Scientist: The target is a bacterial glycine cleavage system H protein, and the site is a stretch of strands and an adjoining loop. The binder is a nanobody, numbered sequentially along its chain.

Target: MNFPENLRYTKDHEWIRVEGDVAIIGITDFAQHELGDIVYVEVETIGQSLEAGSVFGTVEAVKTVSDLYLPLAGTITELNPNLNNNPELVNSDPYGEGWMVKMKLNNVADVDTLMDAAAYQSLVS

Starting binder: EVQLVESGGGVVQPGGSLRLSCVASRISSRIKLRAWYRQTPGNQRDWLATITRNDKTFYADSVKGRFTVSRDNAKNTVYLQMNSLRPEDTALYYCRDLKDKYWGQGTLVTVSS

Predicted starting complex, target first:
Amino acid sequence: MNFPENLRYTKDHEWIRVEGDVAIIGITDFAQHELGDIVYVEVETIGQSLEAGSVFGTVEAVKTVSDLYLPLAGTITELNPNLNNNPELVNSDPYGEGWMVKMKLNNVADVDTLMDAAAYQSLVS
Amino acid sequence: EVQLVESGGGVVQPGGSLRLSCVASRISSRIKLRAWYRQTPGNQRDWLATITRNDKTFYADSVKGRFTVSRDNAKNTVYLQMNSLRPEDTALYYCRDLKDKYWGQGTLVTVSS
């Protein structure tokens, strides 16, 4: 399993990459492996301001559907446009082209409350 | 309350065919992501097939080529066409709404000579 050190992680297997007050969110390599082939990513929350831990969407796989939980409070600004036609990018490149949403963070310092790669690796190992 | 109702089970000889149906009991339910499972006594439910909102279909290796999942949105119904049935296909067959995580009560299929 791959655990990029420049990311923060949640117990619900989301990752977050912070770039200023903007963040990019996806699911981890562990999560995509556990879910299997991804067939659809549903996000109906574009433009909404949500609290940390809120469900912001769902990921649909061949055998299961899982909720997506927002790592930090903020406003969802964009769904990855490539996922409409190529949801398998979530499986093949979960930390890169398989990213799911962008958001504007309410408080960037809250990123320090999330797990680093070592803590997340311990959770899933 | 939404309930899924499976039907079409029965007794069939090896090599025979059956078509199972899965219908939501409330008309307001739409088929989005529906799957078929089966269970033999003492075992976990085994995934068999899934149909997506866009009619893409996926199958377990054990049934690929023999089973076909389909749907009729006007009837709010998902089907499982089972061909070339074998004694090991004997099981209780369940339908599941994967989006809302509902199960049906099951329909029994027995394949015996």

How do they meet?

Colleague: Every structure and outcome here is a computed prediction of the interface, not a measurement. The binder's Arg53 and Lys99 form salt bridges with the target's Glu42 and Glu60, and its Leu33 rests against Glu60. Its Trp47, Thr50, Thr52, Phe58 and Leu98 gather around the target's Val39, Val62 and Lys63.

Scientist: True or false: S28I, R30S, T50V and L98I together would boost predicted affinity.

Colleague: True, by a large margin, and this becomes the best design so far. In CDR3, Ile98 keeps the contact with the target's Lys63 and also reaches Thr64, so its branched shape may suit that loop. Val50 cannot hydrogen-bond to the target's Val62 backbone as threonine does, but the binder's Trp47 takes up that role. Positions 28 and 30 make no lasting contact, and no edit can be credited alone.

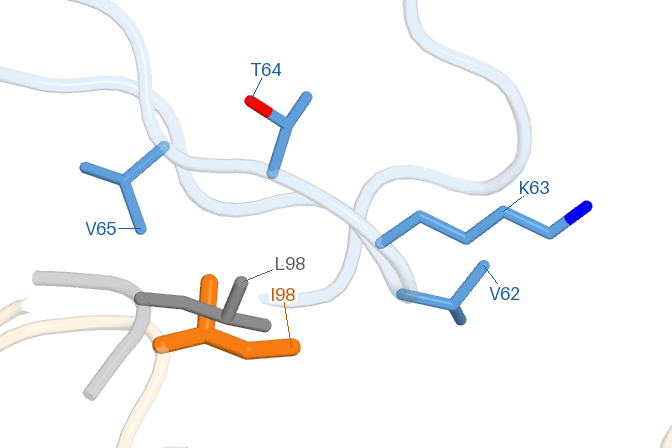
L98I beside the target's Val62 to Val65, with the old side chain gray, the new one orange and target residues blue. Throughout, dashed lines are the polar contacts of just the one model drawn; only those that persist from model to model count as bonds in the text.

Scientist: What is the expected affinity change for L33R, T52A, F58Y and K99D?

Colleague: A large decrease, with no reliable binding pose. Aspartate at 99 would put a negative charge where lysine pairs with the target's Glu42 and Glu60, a likely source of repulsion. Alanine at 52 also offers less to the target's Val39.

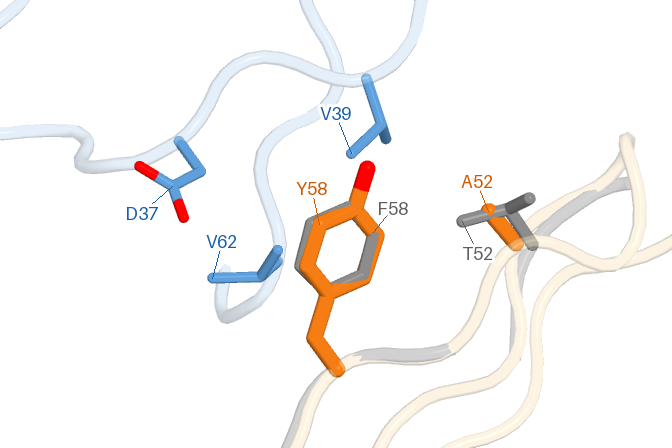
F58Y and T52A, laid onto the earlier design's pose, near the target's Asp37, Val39 and Val62.

Scientist: Is predicted binding lower or higher after R34M and V50T?

Colleague: Higher, so these edits carry forward into the best design so far. In CDR2, the restored Thr50 is about valine's size and still touches the target's Val62, but its hydroxyl also bonds to that backbone, taking over from the binder's Trp47. That may help, although Met34, which has no steady target contact, could contribute indirectly.

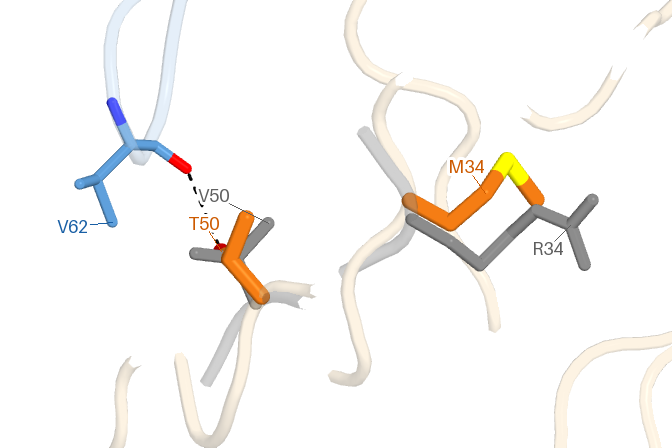
V50T and R34M, shown with the target's Val62.

Scientist: Imagine the best design so far with L33Y, T50I, R53F and N54I. How would its affinity compare?

Colleague: Far lower, the prediction says, and its placement is uncertain. Phenylalanine cannot reproduce Arg53's salt bridges to the target's glutamates, and isoleucine lacks the hydroxyl that Thr50 offers the target's Val62. Either loss could matter.

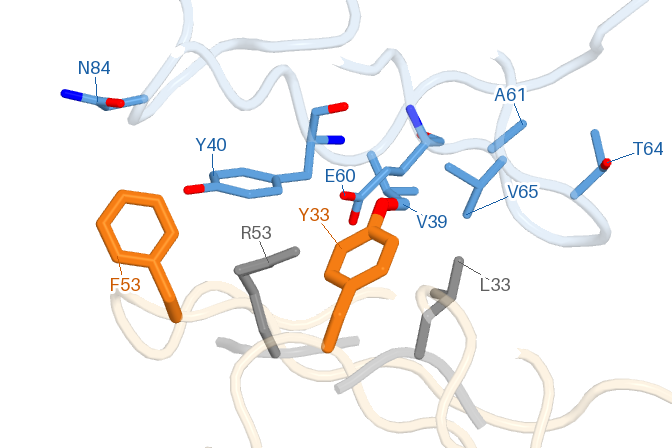
L33Y and R53F near the target's Val39, Tyr40 and Glu60.

Scientist: In what direction, if any, would S30R, F58Y, I98L and D100R move predicted binding?

Colleague: Downward. Tyr58 keeps phenylalanine's contacts with the target's Val39 and Val62, but Leu98 no longer reaches the target's Thr64, which may be part of the cost. Neither new arginine engages the target steadily, and a new salt bridge from the binder's Lys32 to the target's Glu42 doesn't compensate.

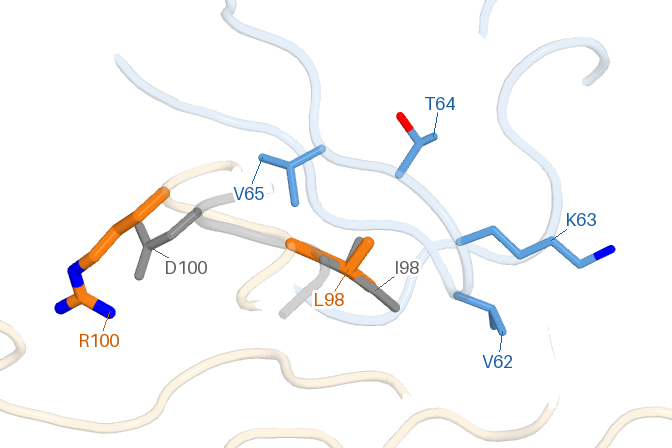
I98L and D100R with the target's Val62 to Val65.

Scientist: True or false: L33V and R53D would raise the modelled affinity.

Colleague: False; it falls sharply. Val33 still touches the target's Glu60 and adds Val39. Asp53, however, loses arginine's contact with the target's Tyr40 and its salt bridges to Glu42 and Glu60. A short, negative side chain is probably a poor match for that acidic patch.

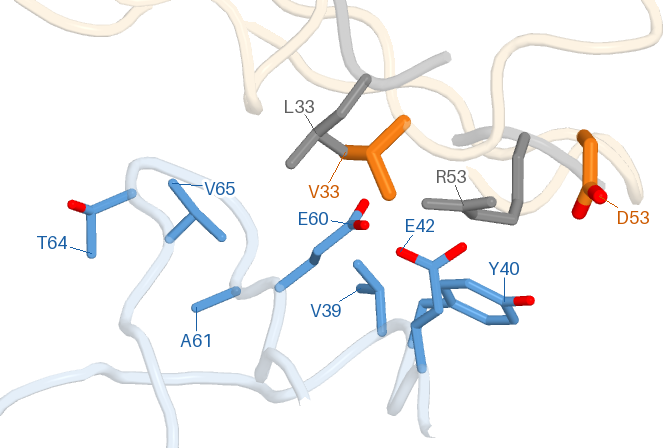
L33V and R53D near the target's Val39, Tyr40, Glu42 and Glu60.

Scientist: What change in affinity should we expect from T52M and F58Y?

Colleague: A large drop, and no dependable pose. Tyr58 keeps its contacts in an earlier design, so suspicion leans toward Met52, which may be too long for the space threonine fills beside the target's Val39. Neither edit appears alone, though.

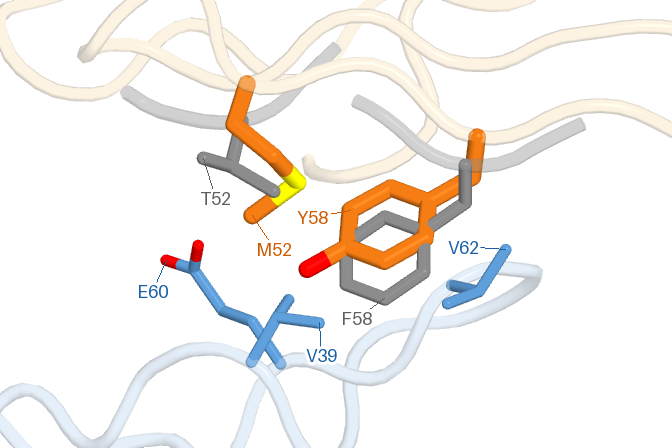
F58Y and T52M near the target's Val39, Glu60 and Val62.

Scientist: Does computed binding end up lower or higher with R53T and I98R?

Colleague: Much lower, with no settled placement. Threonine at 53 removes the positive charge facing the target's glutamates, while arginine at 98 would bring one next to the target's Lys63. The binder plausibly loses an attraction and gains a repulsion.

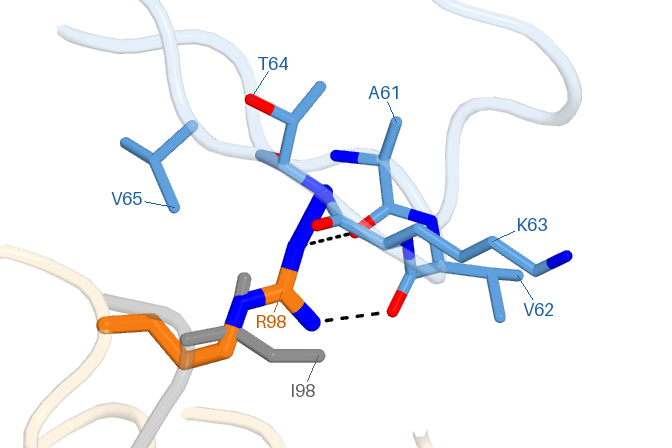
I98R beside the target's Ala61 to Val65.

Scientist: Suppose the best design so far takes on L33M, R53Y, F58Y and I98S. How would it compare?

Colleague: Its predicted affinity is far lower, and it doesn't dock convincingly. Tyrosine at 53 cannot form salt bridges, and small, polar serine would cover less of the target's Lys63 and Thr64 than Ile98 does.

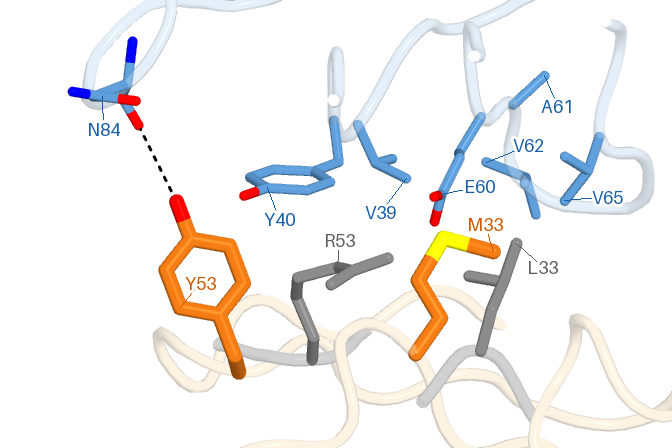
L33M and R53Y near the target's Val39, Tyr40 and Glu60.

Scientist: Which way, if at all, would L33P and F58W shift predicted binding?

Colleague: Steeply downward. Pro33 still meets the target's Glu60, and Trp58 still lies against its Val39 and Val62. Yet the binder's unedited Lys99 loses its salt bridge to Glu60. Proline's rigidity in CDR1 or tryptophan's bulk may shift the fit enough to disturb that pairing.

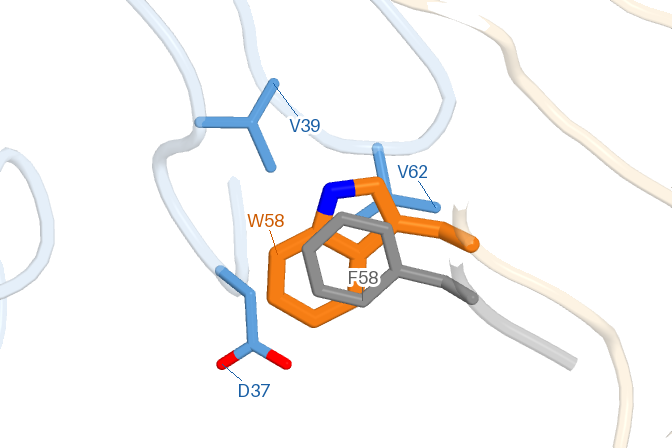
F58W beside the target's Asp37, Val39 and Val62.

Scientist: True or false: L33V, T50M, R53L and I98D would strengthen predicted binding.

Colleague: False; it weakens greatly, leaving no trustworthy pose. Met50 has no hydroxyl for the target's Val62 backbone, and Leu53 has no charge for its glutamates. Asp98 might seem a partner for the target's Lys63, but it sacrifices isoleucine's nonpolar surface.

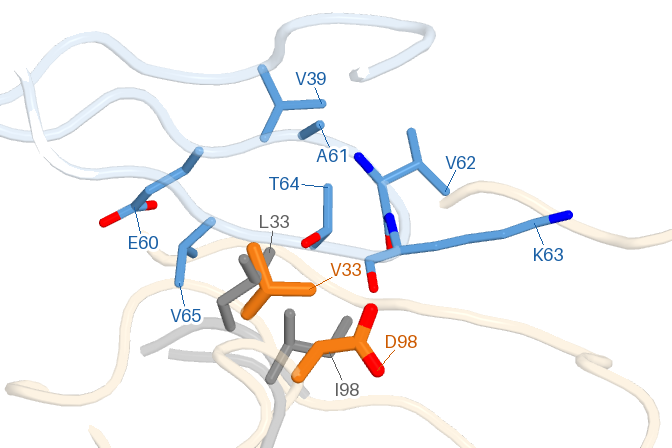
I98D and L33V, laid onto the earlier design's pose, with the target's Val39 and Glu60 to Val65.

Scientist: What is the expected effect of T52W and R53W on affinity?

Colleague: A large decrease, with the pose unresolved. Neighbouring tryptophans in CDR2 may crowd the target's Val39 and Tyr40, where Thr52 and Arg53 normally sit, and neither supplies arginine's charge.

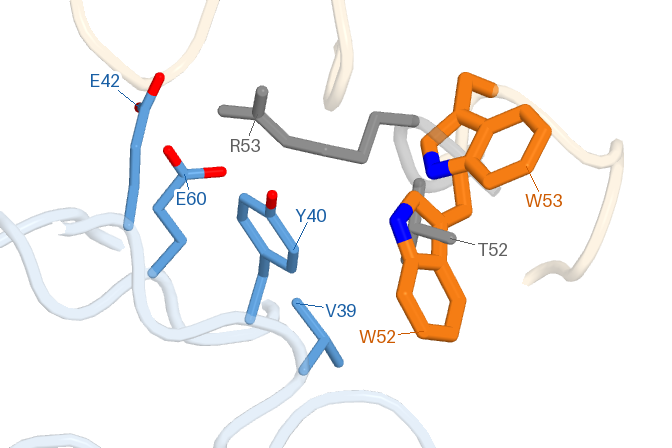
R53W and T52W near the target's Val39, Tyr40, Glu42 and Glu60.

Scientist: Is modelled binding lower or higher after L33G, T50V, R53F and K99T?

Colleague: Far lower, and no clear pose emerges. Val50 is tolerated in an earlier design, so the likelier trouble is that both positive side chains facing the target's Glu42 and Glu60 are gone. Glycine also removes Leu33's contact surface.

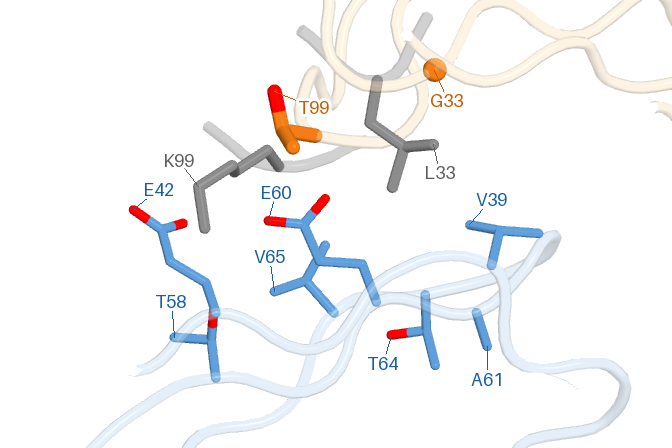
K99T and L33G near the target's Glu42, Thr58 and Glu60.

Scientist: Picture a version that differs from the best design so far only by I98K and K99T. How would its affinity compare?

Colleague: It is predicted to be much lower, without a credible pose. The lysine effectively moves back one place, so net charge is unchanged. But position 98 faces the target's Lys63, whereas 99 reaches its glutamates and hydrogen-bonds to its Thr58. Where the charge sits seems to matter.

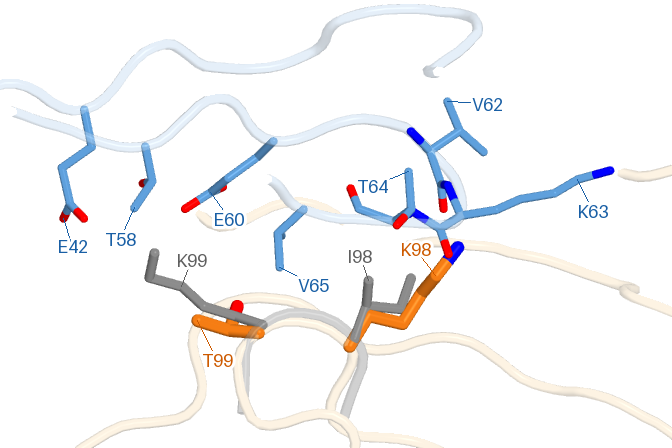
I98K and K99T, laid onto the earlier design's pose, near the target's Glu42, Thr58, Glu60 and Lys63.

Scientist: In what direction would T50W, R53K, F58K and K99L take computed binding?

Colleague: A long way down, with no firm placement. Leucine cannot make Lys99's salt bridges. Around the target's Val62, tryptophan may overfill Thr50's space, while lysine at 58 swaps a nonpolar ring for a charge. Their separate effects are unknown.

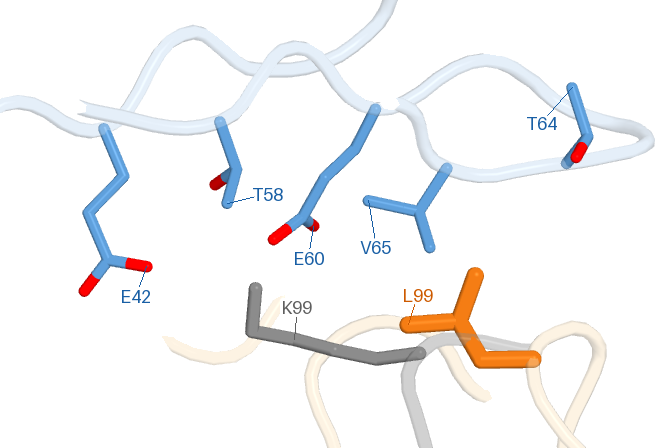
K99L near the target's Glu42, Thr58 and Glu60.

Scientist: True or false: K32R, T52N, I98L and D100H would improve predicted affinity.

Colleague: False; it drops substantially. Arg32 gains a salt bridge to the target's Glu42, and Asn52 trades threonine's close fit against the target's Val39 for a backbone hydrogen bond. But Leu98 misses the target's Thr64, and the binder's Lys99 lets go of Glu60. His100 has no steady contact. The new polar bonds apparently don't offset the losses.

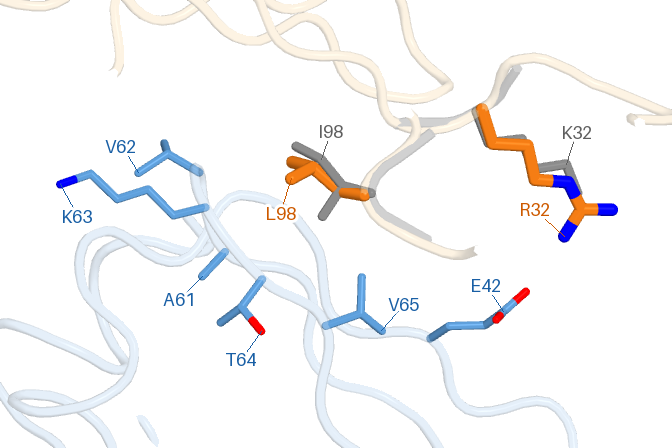
I98L and K32R with the target's Glu42 and Ala61 to Val65.

Scientist: What affinity change is expected for T50G and F58V?

Colleague: A large decrease, with no reliable pose. Both edits shrink side chains that touch the target's Val62. Losing Thr50's hydroxyl and the Phe58 ring probably leaves that valine, and the target's Val39, poorly covered.

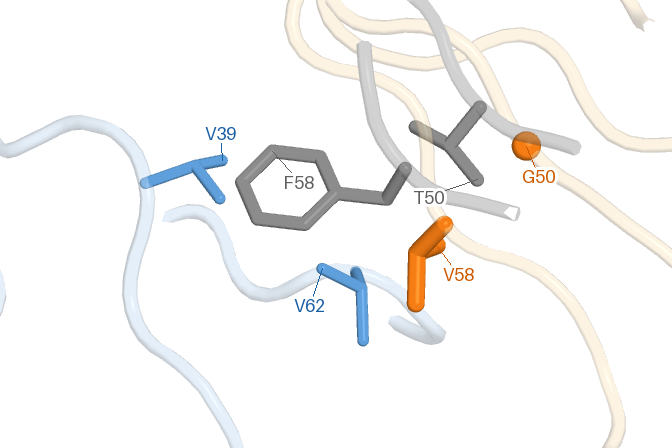
F58V and T50G near the target's Val39 and Val62.

Scientist: Would L33H and F58M leave predicted binding lower or higher?

Colleague: Much lower, and the binder's position is unclear. Histidine puts a polar ring where Leu33 meets the target's Glu60. Methionine stays nonpolar but is flexible, and may cover the target's valines less well than Phe58's flat ring.

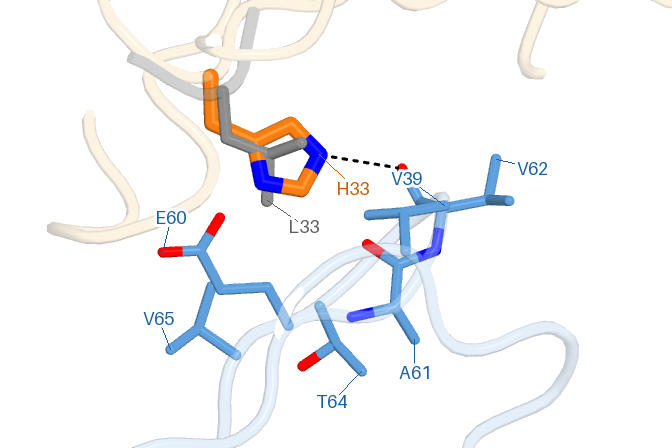
L33H near the target's Val39, Glu60 and Val62.

Scientist: Imagine the best design so far with just L33I and R53K. How would its affinity compare?

Colleague: Far lower in the prediction, conservative as the edits are. Ile33 still touches the target's Glu60. Lys53 keeps the contact with the target's Tyr40 and the salt bridge to Glu42, but not the one to Glu60, and the binder's Lys99 stops pairing with either glutamate. Arginine's broad charged tip may hold this network together, though Ile33 could also disturb it.

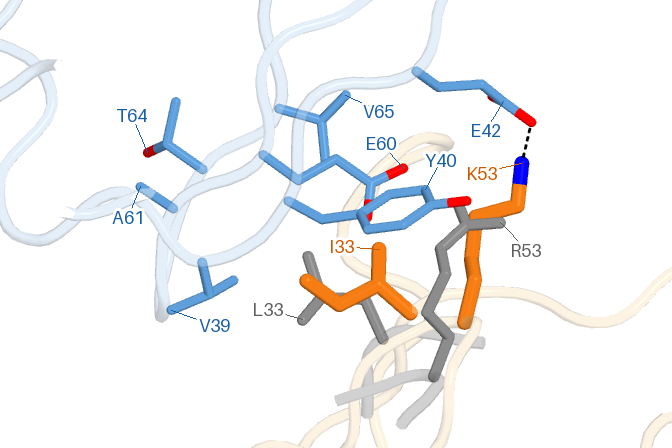
R53K and L33I near the target's Tyr40, Glu42 and Glu60.

Scientist: Which design is best overall?

Colleague: The one that adds R34M and V50T to the first set of edits, leaving S28I, R30S, R34M and L98I as its differences from the start. Its predicted binding is far better than the starting binder's, and its interface is modelled with confidence.

Final binder: EVQLVESGGGVVQPGGSLRLSCVASRIISSIKLMAWYRQTPGNQRDWLATITRNDKTFYADSVKGRFTVSRDNAKNTVYLQMNSLRPEDTALYYCRDIKDKYWGQGTLVTVSS

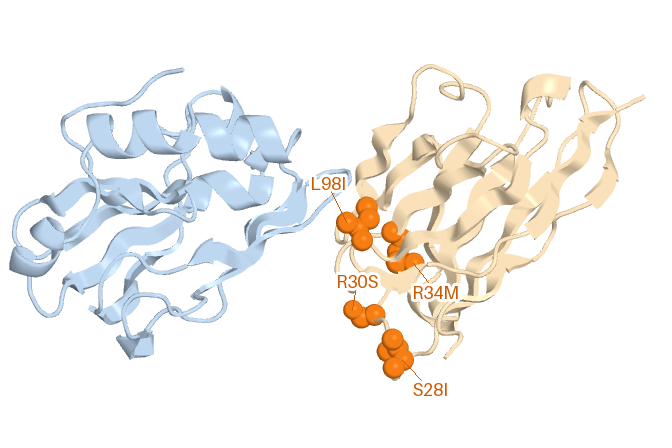
The final complex, with the target pale blue, the binder pale orange and side chains that differ from the start as orange spheres.

Scientist: So what does this target want from a binder?

Colleague: The predictions favor arginine at 53 and lysine at 99, paired with the target's Glu42 and Glu60, with leucine at 33 alongside. Around the target's Val39 and Val62, they favor Trp47, a flat nonpolar ring at 58 and compact threonines at 50 and 52, with Thr50 bonding to the backbone. At 98 they favor isoleucine, which reaches the target's Lys63 and Thr64.

Because the edits come in groups, these preferences are inferences. The predictions argue against removing or reversing the charges at 53 and 99, placing a charge at 98, crowding 50 or 52, or giving up the ring at 58. Even new contacts elsewhere don't appear to repay a disrupted salt bridge to Glu60.